Target, an acylphosphatase-like domain-containing protein from Lucilia (possibly one domain of it): MSHQIFSRDFHIEANIPEGLFEAFMVAQAKLLNLKGNIEKTAQGFKGHLEGEKETMEKLQYIVEKAEQFLSKIKTMIFSELKEIKQYTVENFSVKK

Starting design, a 64-residue minibinder: SREELIQRFLNAAKAYTKDNPYPFRDNMREFVEDHRRRGDRELFDLNKRQLDAFEEFIREREAQ

Computed backbone of the complex, before any changes:
Amino acid sequence: MSHQIFSRDFHIEANIPEGLFEAFMVAQAKLLNLKGNIEKTAQGFKGHLEGEKETMEKLQYIVEKAEQFLSKIKTMIFSELKEIKQYTVENFSVKK
Amino acid sequence: SREELIQRFLNAAKAYTKDNPYPFRDNMREFVEDHRRRGDRELFDLNKRQLDAFEEFIREREAQ
Repeated sequence: MSHQIFSRDFHIEANIPEGLFEAFMVAQAKLLNLKGNIEKTAQGFKGHLEGEKETMEKLQYIVEKAEQFLSKIKTMIFSELKEIKQYTVENFSVKK
Repeated sequence: SREELIQRFLNAAKAYTKDNPYPFRDNMREFVEDHRRRGDRELFDLNKRQLDAFEEFIREREAQ
């Protein structure tokens, strides 16, 4: 049985108040068993994800739909999926 | 725990919507309904719990 693990980074430019997007993302990522982090930036957010391809794609869909109830997302960039041999982190957290 | 995650979301959502919670609630209802229609049960359950907590906040606010 093959369990390919991937990593990717994301950068989001959005006008969302502190705490809301992070709390949303942590809940979704933990449900999907994705690892990594999210960090608030001056223009929005950036983060790191590790997990199986299908759940990585589900998270991207969730973020794309988040503008339905959060602030408008101006730009959203997810890096190319890169296969990795093992997880480098054990949880998904807010990086300060 | 999941309960702590929902509470953090609720607290942040209260702050975000303190002037007018109804557009956020209406949009979140549609977001949750999308997950229900897609048949993604676990995502629906999580987001439904977040929505239910926010709707209870609205009901308490309306009772004042």

The site is largely helical. Binder helix 1 lies against target Leu20, Phe24 and Ala27, helix 2 gathers around target Phe69, and helix 3 covers target Leu31 and its neighbors. Polar links reach target Gln28, Lys58, Tyr61 and Gln68.

All structures and binding effects here are computed, not measured. Each round modifies the best design so far, called the parent.

## Round 1: E42K

Judged against the parent, E42K has a looser predicted hold on the target. In binder helix 3, Lys42 rests on target Leu31 just as Glu42 does. Binder Asp34 gains a salt bridge to target Lys65, while binder Met28 leaves target Phe69. Reversing the charge offers a leucine no obvious benefit, and the lost nonpolar contact may outweigh the new bridge. The parent stays.

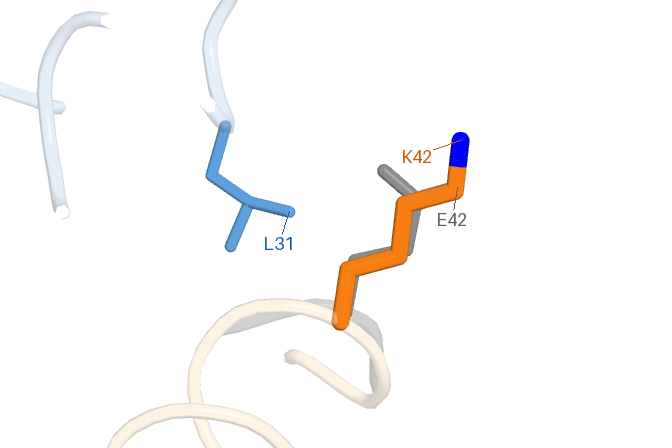
E42K beside target Leu31, with the old side chain gray, the new one orange and target residues blue. Each close-up shows one of several predicted models, with close polar atoms joined by dashes; the text counts only contacts that most of the models share.

## Round 2: L46F

For L46F, the computed binding call is essentially unchanged. In binder helix 3, Phe46 keeps the leucine's contacts with target Ala27 and Leu31 but drops Gln28, while binder Phe31 picks up target Ile62. Either hydrophobic side chain seems to serve here, and Leu46 remains.

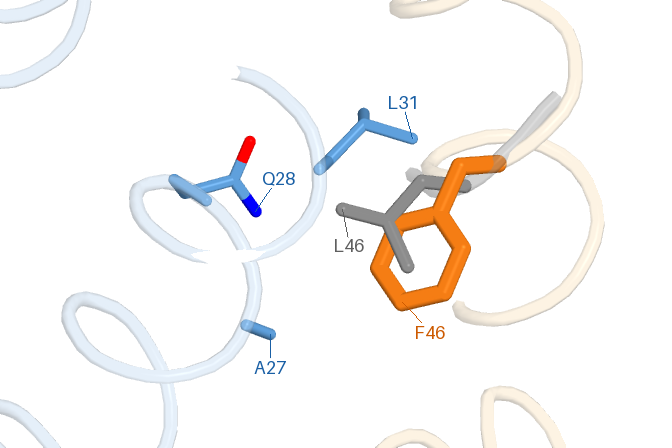
L46F with target Ala27, Gln28 and Leu31.

## Round 3: F31I

The predicted affinity of F31I is severely compromised. Phe31, in binder helix 2, packs against target Phe24, Lys65 and Phe69. The variant cannot be placed reliably, so its contacts are unknown, but a shorter, branched isoleucine probably cannot span what the flat ring does. Phe31 stays.

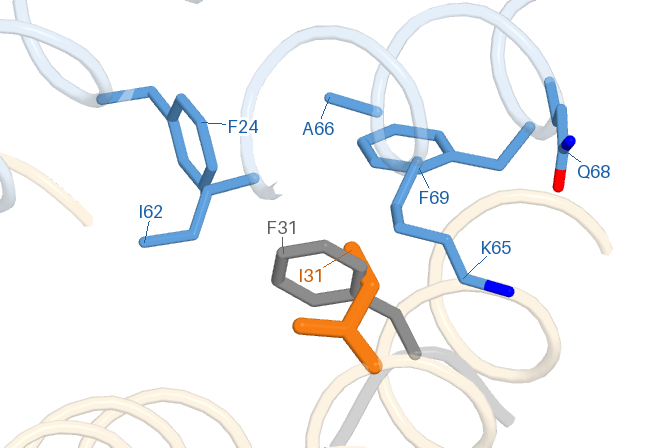
F31I amid target Phe24, Ile62, Lys65, Ala66, Gln68 and Phe69.

## Round 4: A13V+N47Y

A13V+N47Y brings a decline in predicted affinity. Ala13 in binder helix 1 only grazes target Leu20, whereas Asn47 in helix 3 hydrogen-bonds to target Gln28. Both replacements add bulk, and tyrosine removes the bonding amide. With no dependable model of the complex, neither can be singled out, and both are dropped.

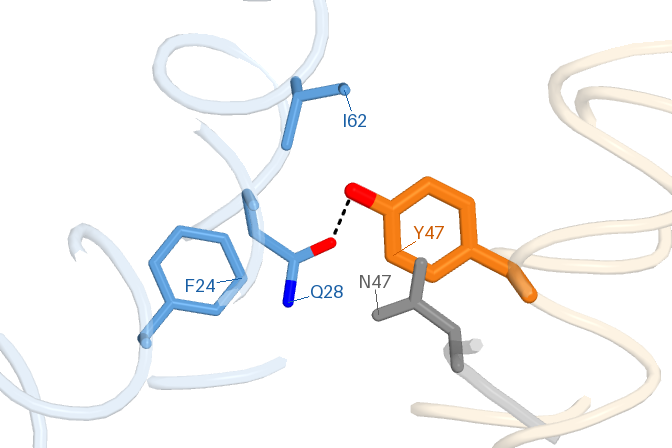
N47Y near target Phe24, Gln28 and Ile62.

## Round 5: A12G+E42L

The binder with A12G+E42L is predicted to outbind the parent by a wide margin. In helix 1, Gly12 gives up most of the alanine's contact with target Leu20. Binder Tyr16 now reaches target Ile16 and Leu70, and binder Phe24 reaches target Leu20. Meanwhile, binder Leu42 sets a nonpolar side chain against target Leu31 in place of a charged one.

Losing a methyl group may let helix 1 settle closer, and leucine suits leucine, but this round cannot divide the credit. The pair becomes the parent.

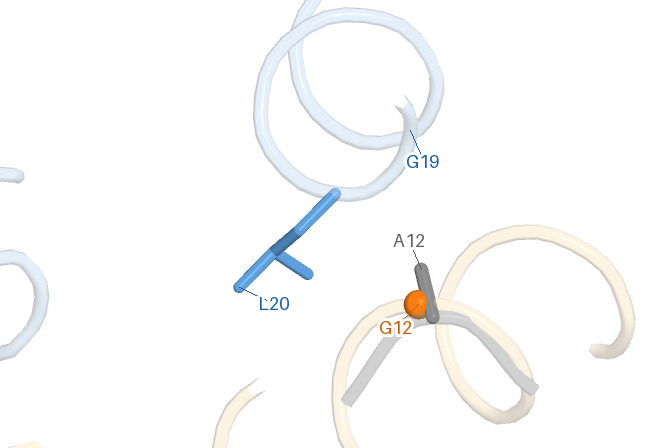
A12G beside target Gly19 and Leu20.

## Round 6: L5Q+R8G

Set against the parent, L5Q+R8G is nearly indistinguishable in modelled binding. In binder helix 1, Gln5 keeps the leucine's contact with target Ala27 but loses Lys30. Binder position 8 only brushes target Ala23, as arginine or glycine, and binder Leu43 leaves target Leu32. These contacts appear to matter little, and neither substitution is kept.

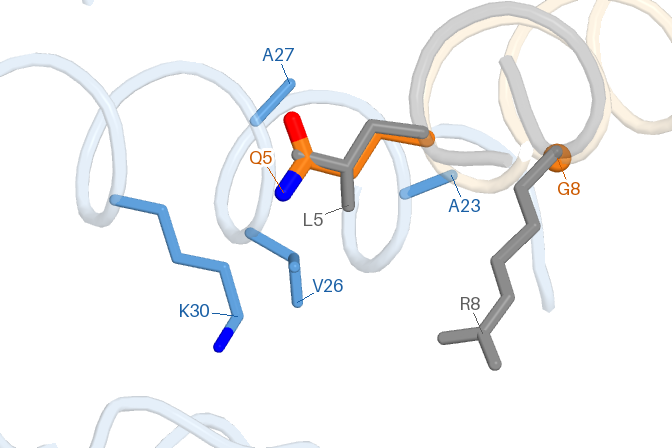
L5Q+R8G with target Ala23, Val26, Ala27 and Lys30.

## Round 7: G12A+F31I

Compared with the parent, the predicted grip of G12A+F31I is much looser. Binder Ala12 packs on target Leu20 again, while binder Phe9 and Phe24 lose that residue and Tyr16 loses target Ile16. Binder Ile31 retains target Lys65 and Phe69 but misses Phe24, Ile62 and Ala66, which the ring reaches.

New contacts with target Leu31 and Tyr61 do not compensate. Round 3 suggests that F31I could account for much of the loss, though Ala12 may contribute. The parent stands.

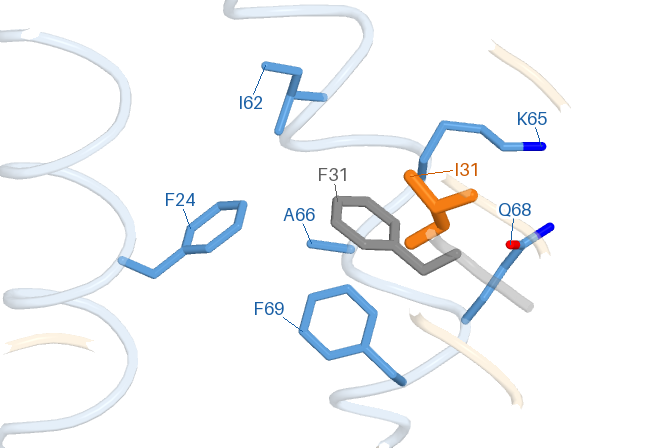
F31I in the double variant, facing target Phe24, Ile62, Lys65, Ala66 and Phe69.

## Round 8: L5Q

For L5Q alone, the predicted binding call is about the same as the parent's. Binder Leu5 packs on target Ala27 and Lys30, whereas Gln5 merely skims them and Val26. Elsewhere, gains at target Lys58 and Lys72 accompany losses at Leu20, Leu32 and a hydrogen bond to Gln28. Leucine apparently contributes little here, but it stays.

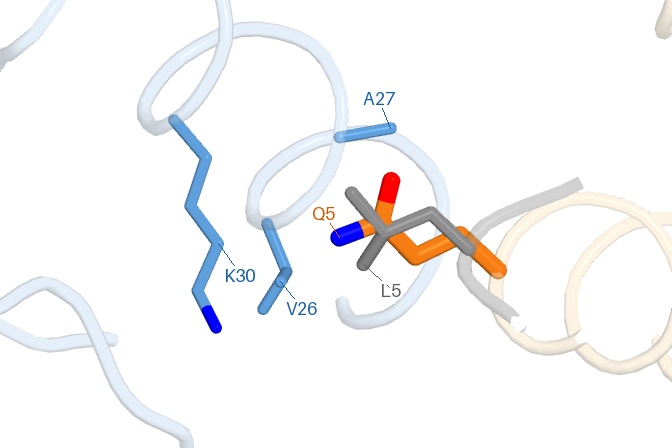
L5Q beside target Val26, Ala27 and Lys30.

## Round 9: L5M+F24K

With L5M+F24K, expected affinity is badly compromised, and no trustworthy binding geometry emerges. In the parent, Phe24 of binder helix 2 packs on target Leu20 and Phe69, so lysine would bring a charge to a hydrophobic patch. Since binder position 5 tolerates glutamine, F24K is the likelier cause, though it is not tested alone. Both are discarded.

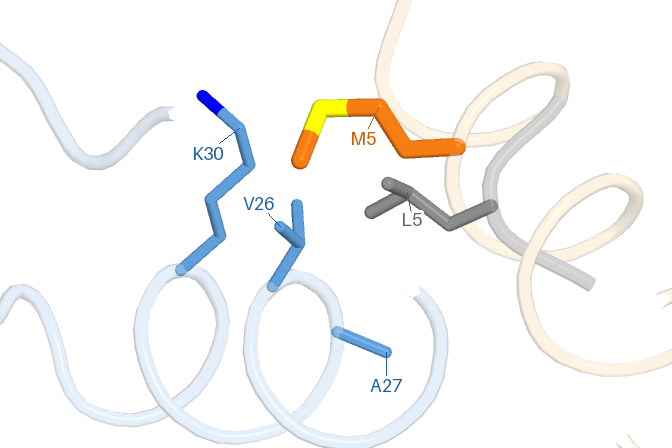
L5M near target Val26, Ala27 and Lys30, with the variant laid onto the parent's pose.

## Round 10: G12Y

G12Y shows a drop from the parent in computed affinity. Unlike glycine, binder Tyr12 packs on target Gly19, Leu20 and Ala23. However, binder Tyr16 loses target Ile16 and Leu70, and binder Phe24 loses target Leu20, undoing the contacts gained in round 5. The ring may act as a spacer that holds its neighbors off the target. Gly12 remains.

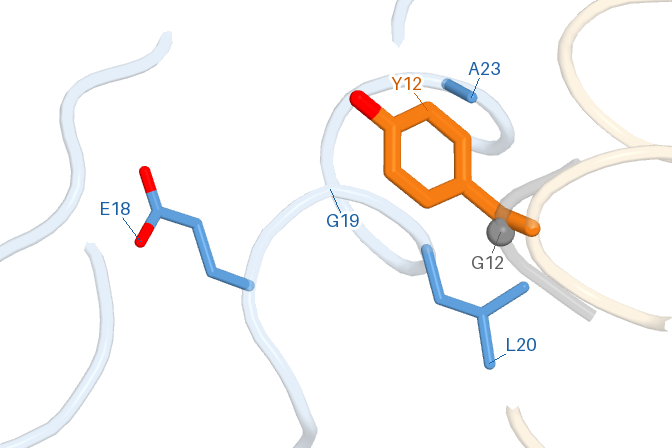
G12Y with target Glu18, Gly19, Leu20 and Ala23.

## Round 11: L5W

The binder with L5W is expected to outbind the parent. Where Leu5 touches target Ala27 and Lys30, Trp5 lies across Ala23, Val26 and the strand residue Val94. Binder Phe9 regains target Phe69, although binder Phe24 leaves target Leu20. The broad indole plausibly covers a nonpolar patch that leucine and glutamine cannot exploit. L5W joins the parent.

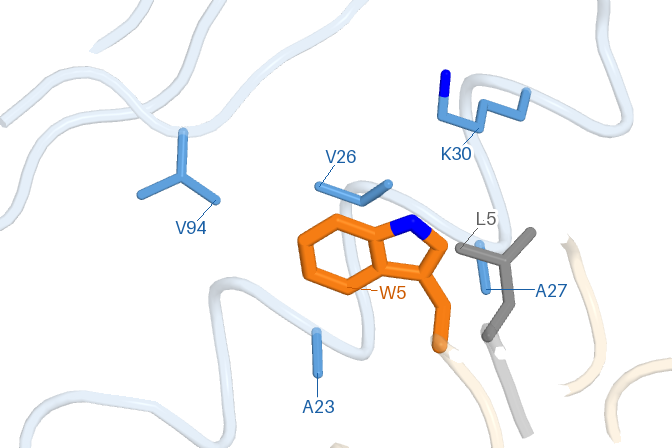
L5W with target Ala23, Val26, Ala27, Lys30 and Val94.

## Round 12: Q50M

When Q50M is set against the parent, its predicted binding is superior. Gln50 in binder helix 3 makes only glancing contact with target Phe24, Ala27 and Gln28, whereas Met50 packs on target Phe24. A flexible, nonpolar side chain of similar length probably suits that aromatic ring better than an amide does. Q50M is carried forward.

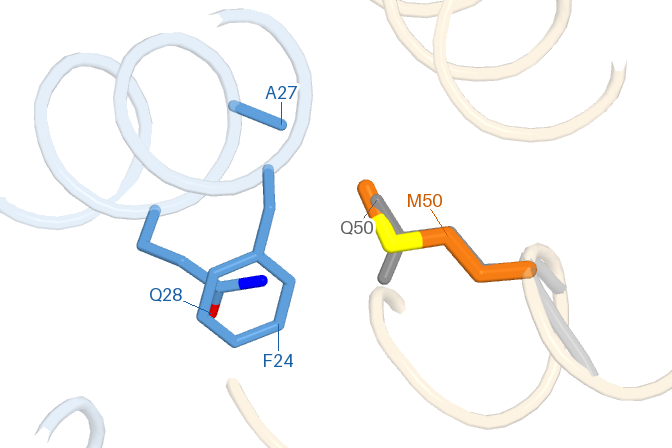
Q50M near target Phe24, Ala27 and Gln28.

## Round 13: F31I

Judged against this parent, F31I has a far looser modelled hold. Binder Phe31 touches target Phe24, Lys65, Ala66 and Phe69, but Ile31 keeps only Phe69. Binder Phe9 also loses target Phe69, and binder Tyr16 loses target Ile16. Isoleucine is hydrophobic too, so the ring's reach and shape seem to be what matter. Phe31 is retained.

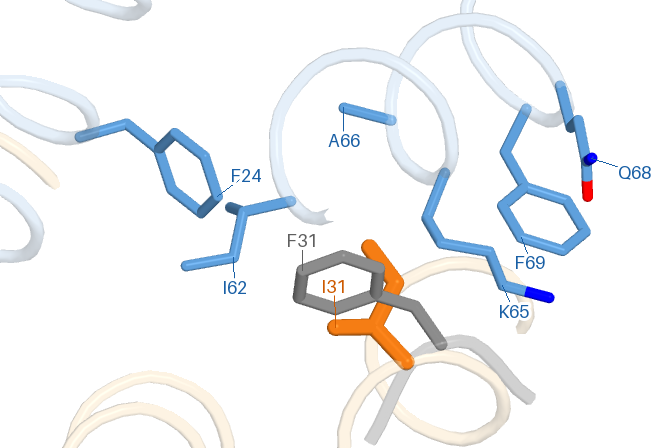
F31I among target Phe24, Ile62, Lys65, Ala66, Gln68 and Phe69.

## Round 14: G12A

For G12A, the prediction is weakened binding. Binder Ala12 packs on target Leu20, but binder Tyr16 loses target Ile16, Leu70 and Lys72. This isolates the reversal of one round 5 substitution and supports a role for glycine in that gain: even a methyl group appears to unseat Tyr16. Gly12 stays.

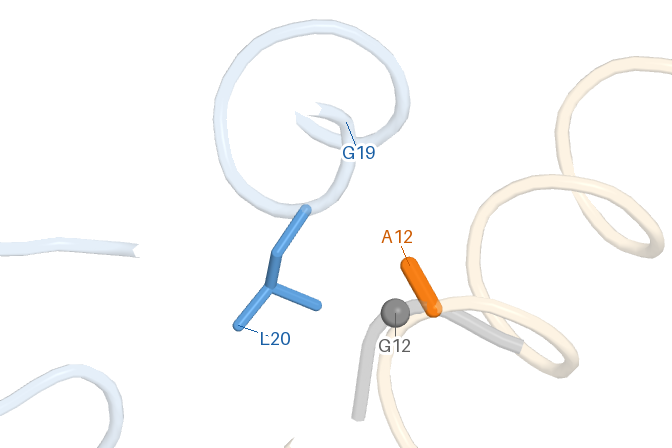
G12A beside target Gly19 and Leu20.

## Round 15: G12S

The computed affinity of G12S is heavily compromised. Binder Ser12 presses on target Leu20, and binder Tyr16 again loses target Ile16 and Leu70. The contacts do not explain why serine costs more than alanine or tyrosine, although a hydroxyl against a leucine may add a penalty. The parent is unchanged.

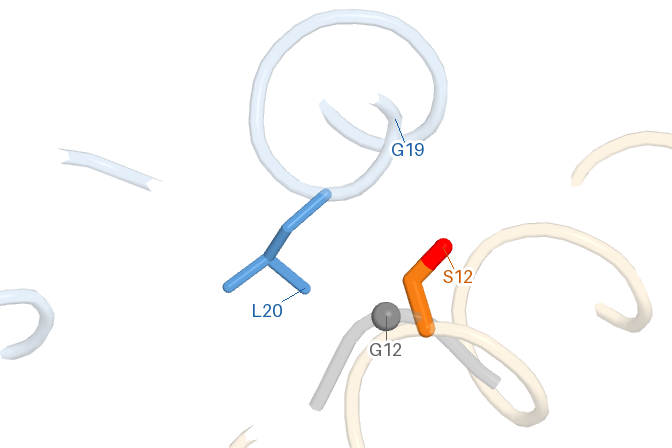
G12S beside target Gly19 and Leu20.

## Round 16: F9Y+L46N

F9Y+L46N brings a steep decline in predicted affinity. Binder Tyr9 keeps target Leu20 and Phe24 but loses Phe69, and binder Asn46 keeps target Leu31 but loses Ala27 and Gln28. Despite a few new contacts elsewhere, binder Trp5 slips off target Ala23 and Val94, and binder Tyr16 off target Ile16. Both substitutions add polarity at largely nonpolar surfaces, so either could be responsible, and neither is adopted.

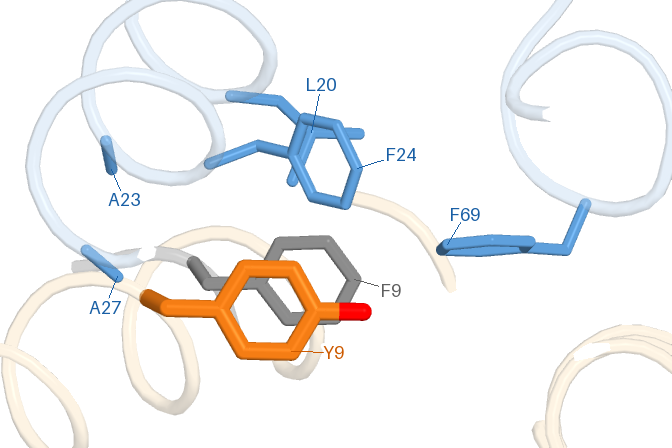
F9Y with target Leu20, Ala23, Phe24, Ala27 and Phe69.

## What this target wants

The best design is the round 12 variant, L5W+A12G+E42L+Q50M. It is predicted to bind far better than the start, with a confidently modelled interface.

Final sequence: SREEWIQRFLNGAKAYTKDNPYPFRDNMREFVEDHRRRGDRLLFDLNKRMLDAFEEFIREREAQ

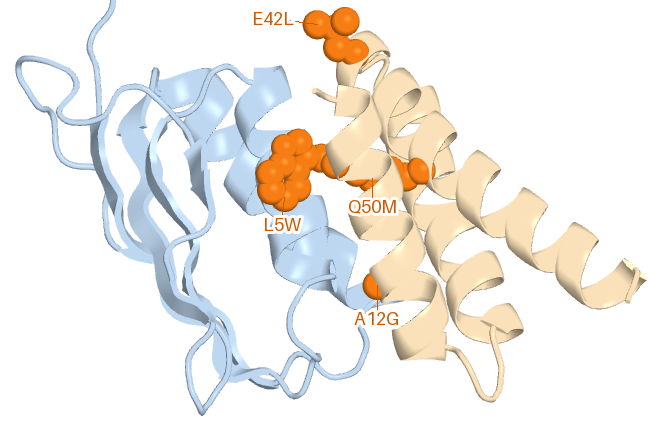
The final complex, with the target pale blue, the binder pale orange and side chains that differ from the start shown as orange spheres.

The predictions favor an aromatic core around target Leu20, Phe24 and Phe69. Binder Phe31 has the clearest support, while the case for binder Phe9 and Phe24 rests on their contacts and on paired substitutions. In helix 1, they favor a large ring at position 5 to reach target Val94, and glycine at 12, which appears to let Tyr16 settle against target loop residues Ile16, Leu70 and Lys72.

In binder helix 3, nonpolar side chains are preferred: methionine at 50 against target Phe24, leucine or phenylalanine at 46, and probably leucine at 42 against target Leu31. Binder Asn27, Asp34, Asp40 and Asn47 keep their polar links to target Gln68, Tyr61, Lys58 and Gln28, respectively, though their individual value is untested.

The predictions argue against isoleucine at binder position 31, lysine at 42, every side chain tried at 12 and, less certainly, polar groups at 9, 24 and 46. A new contact is worth little if it displaces the packing around it.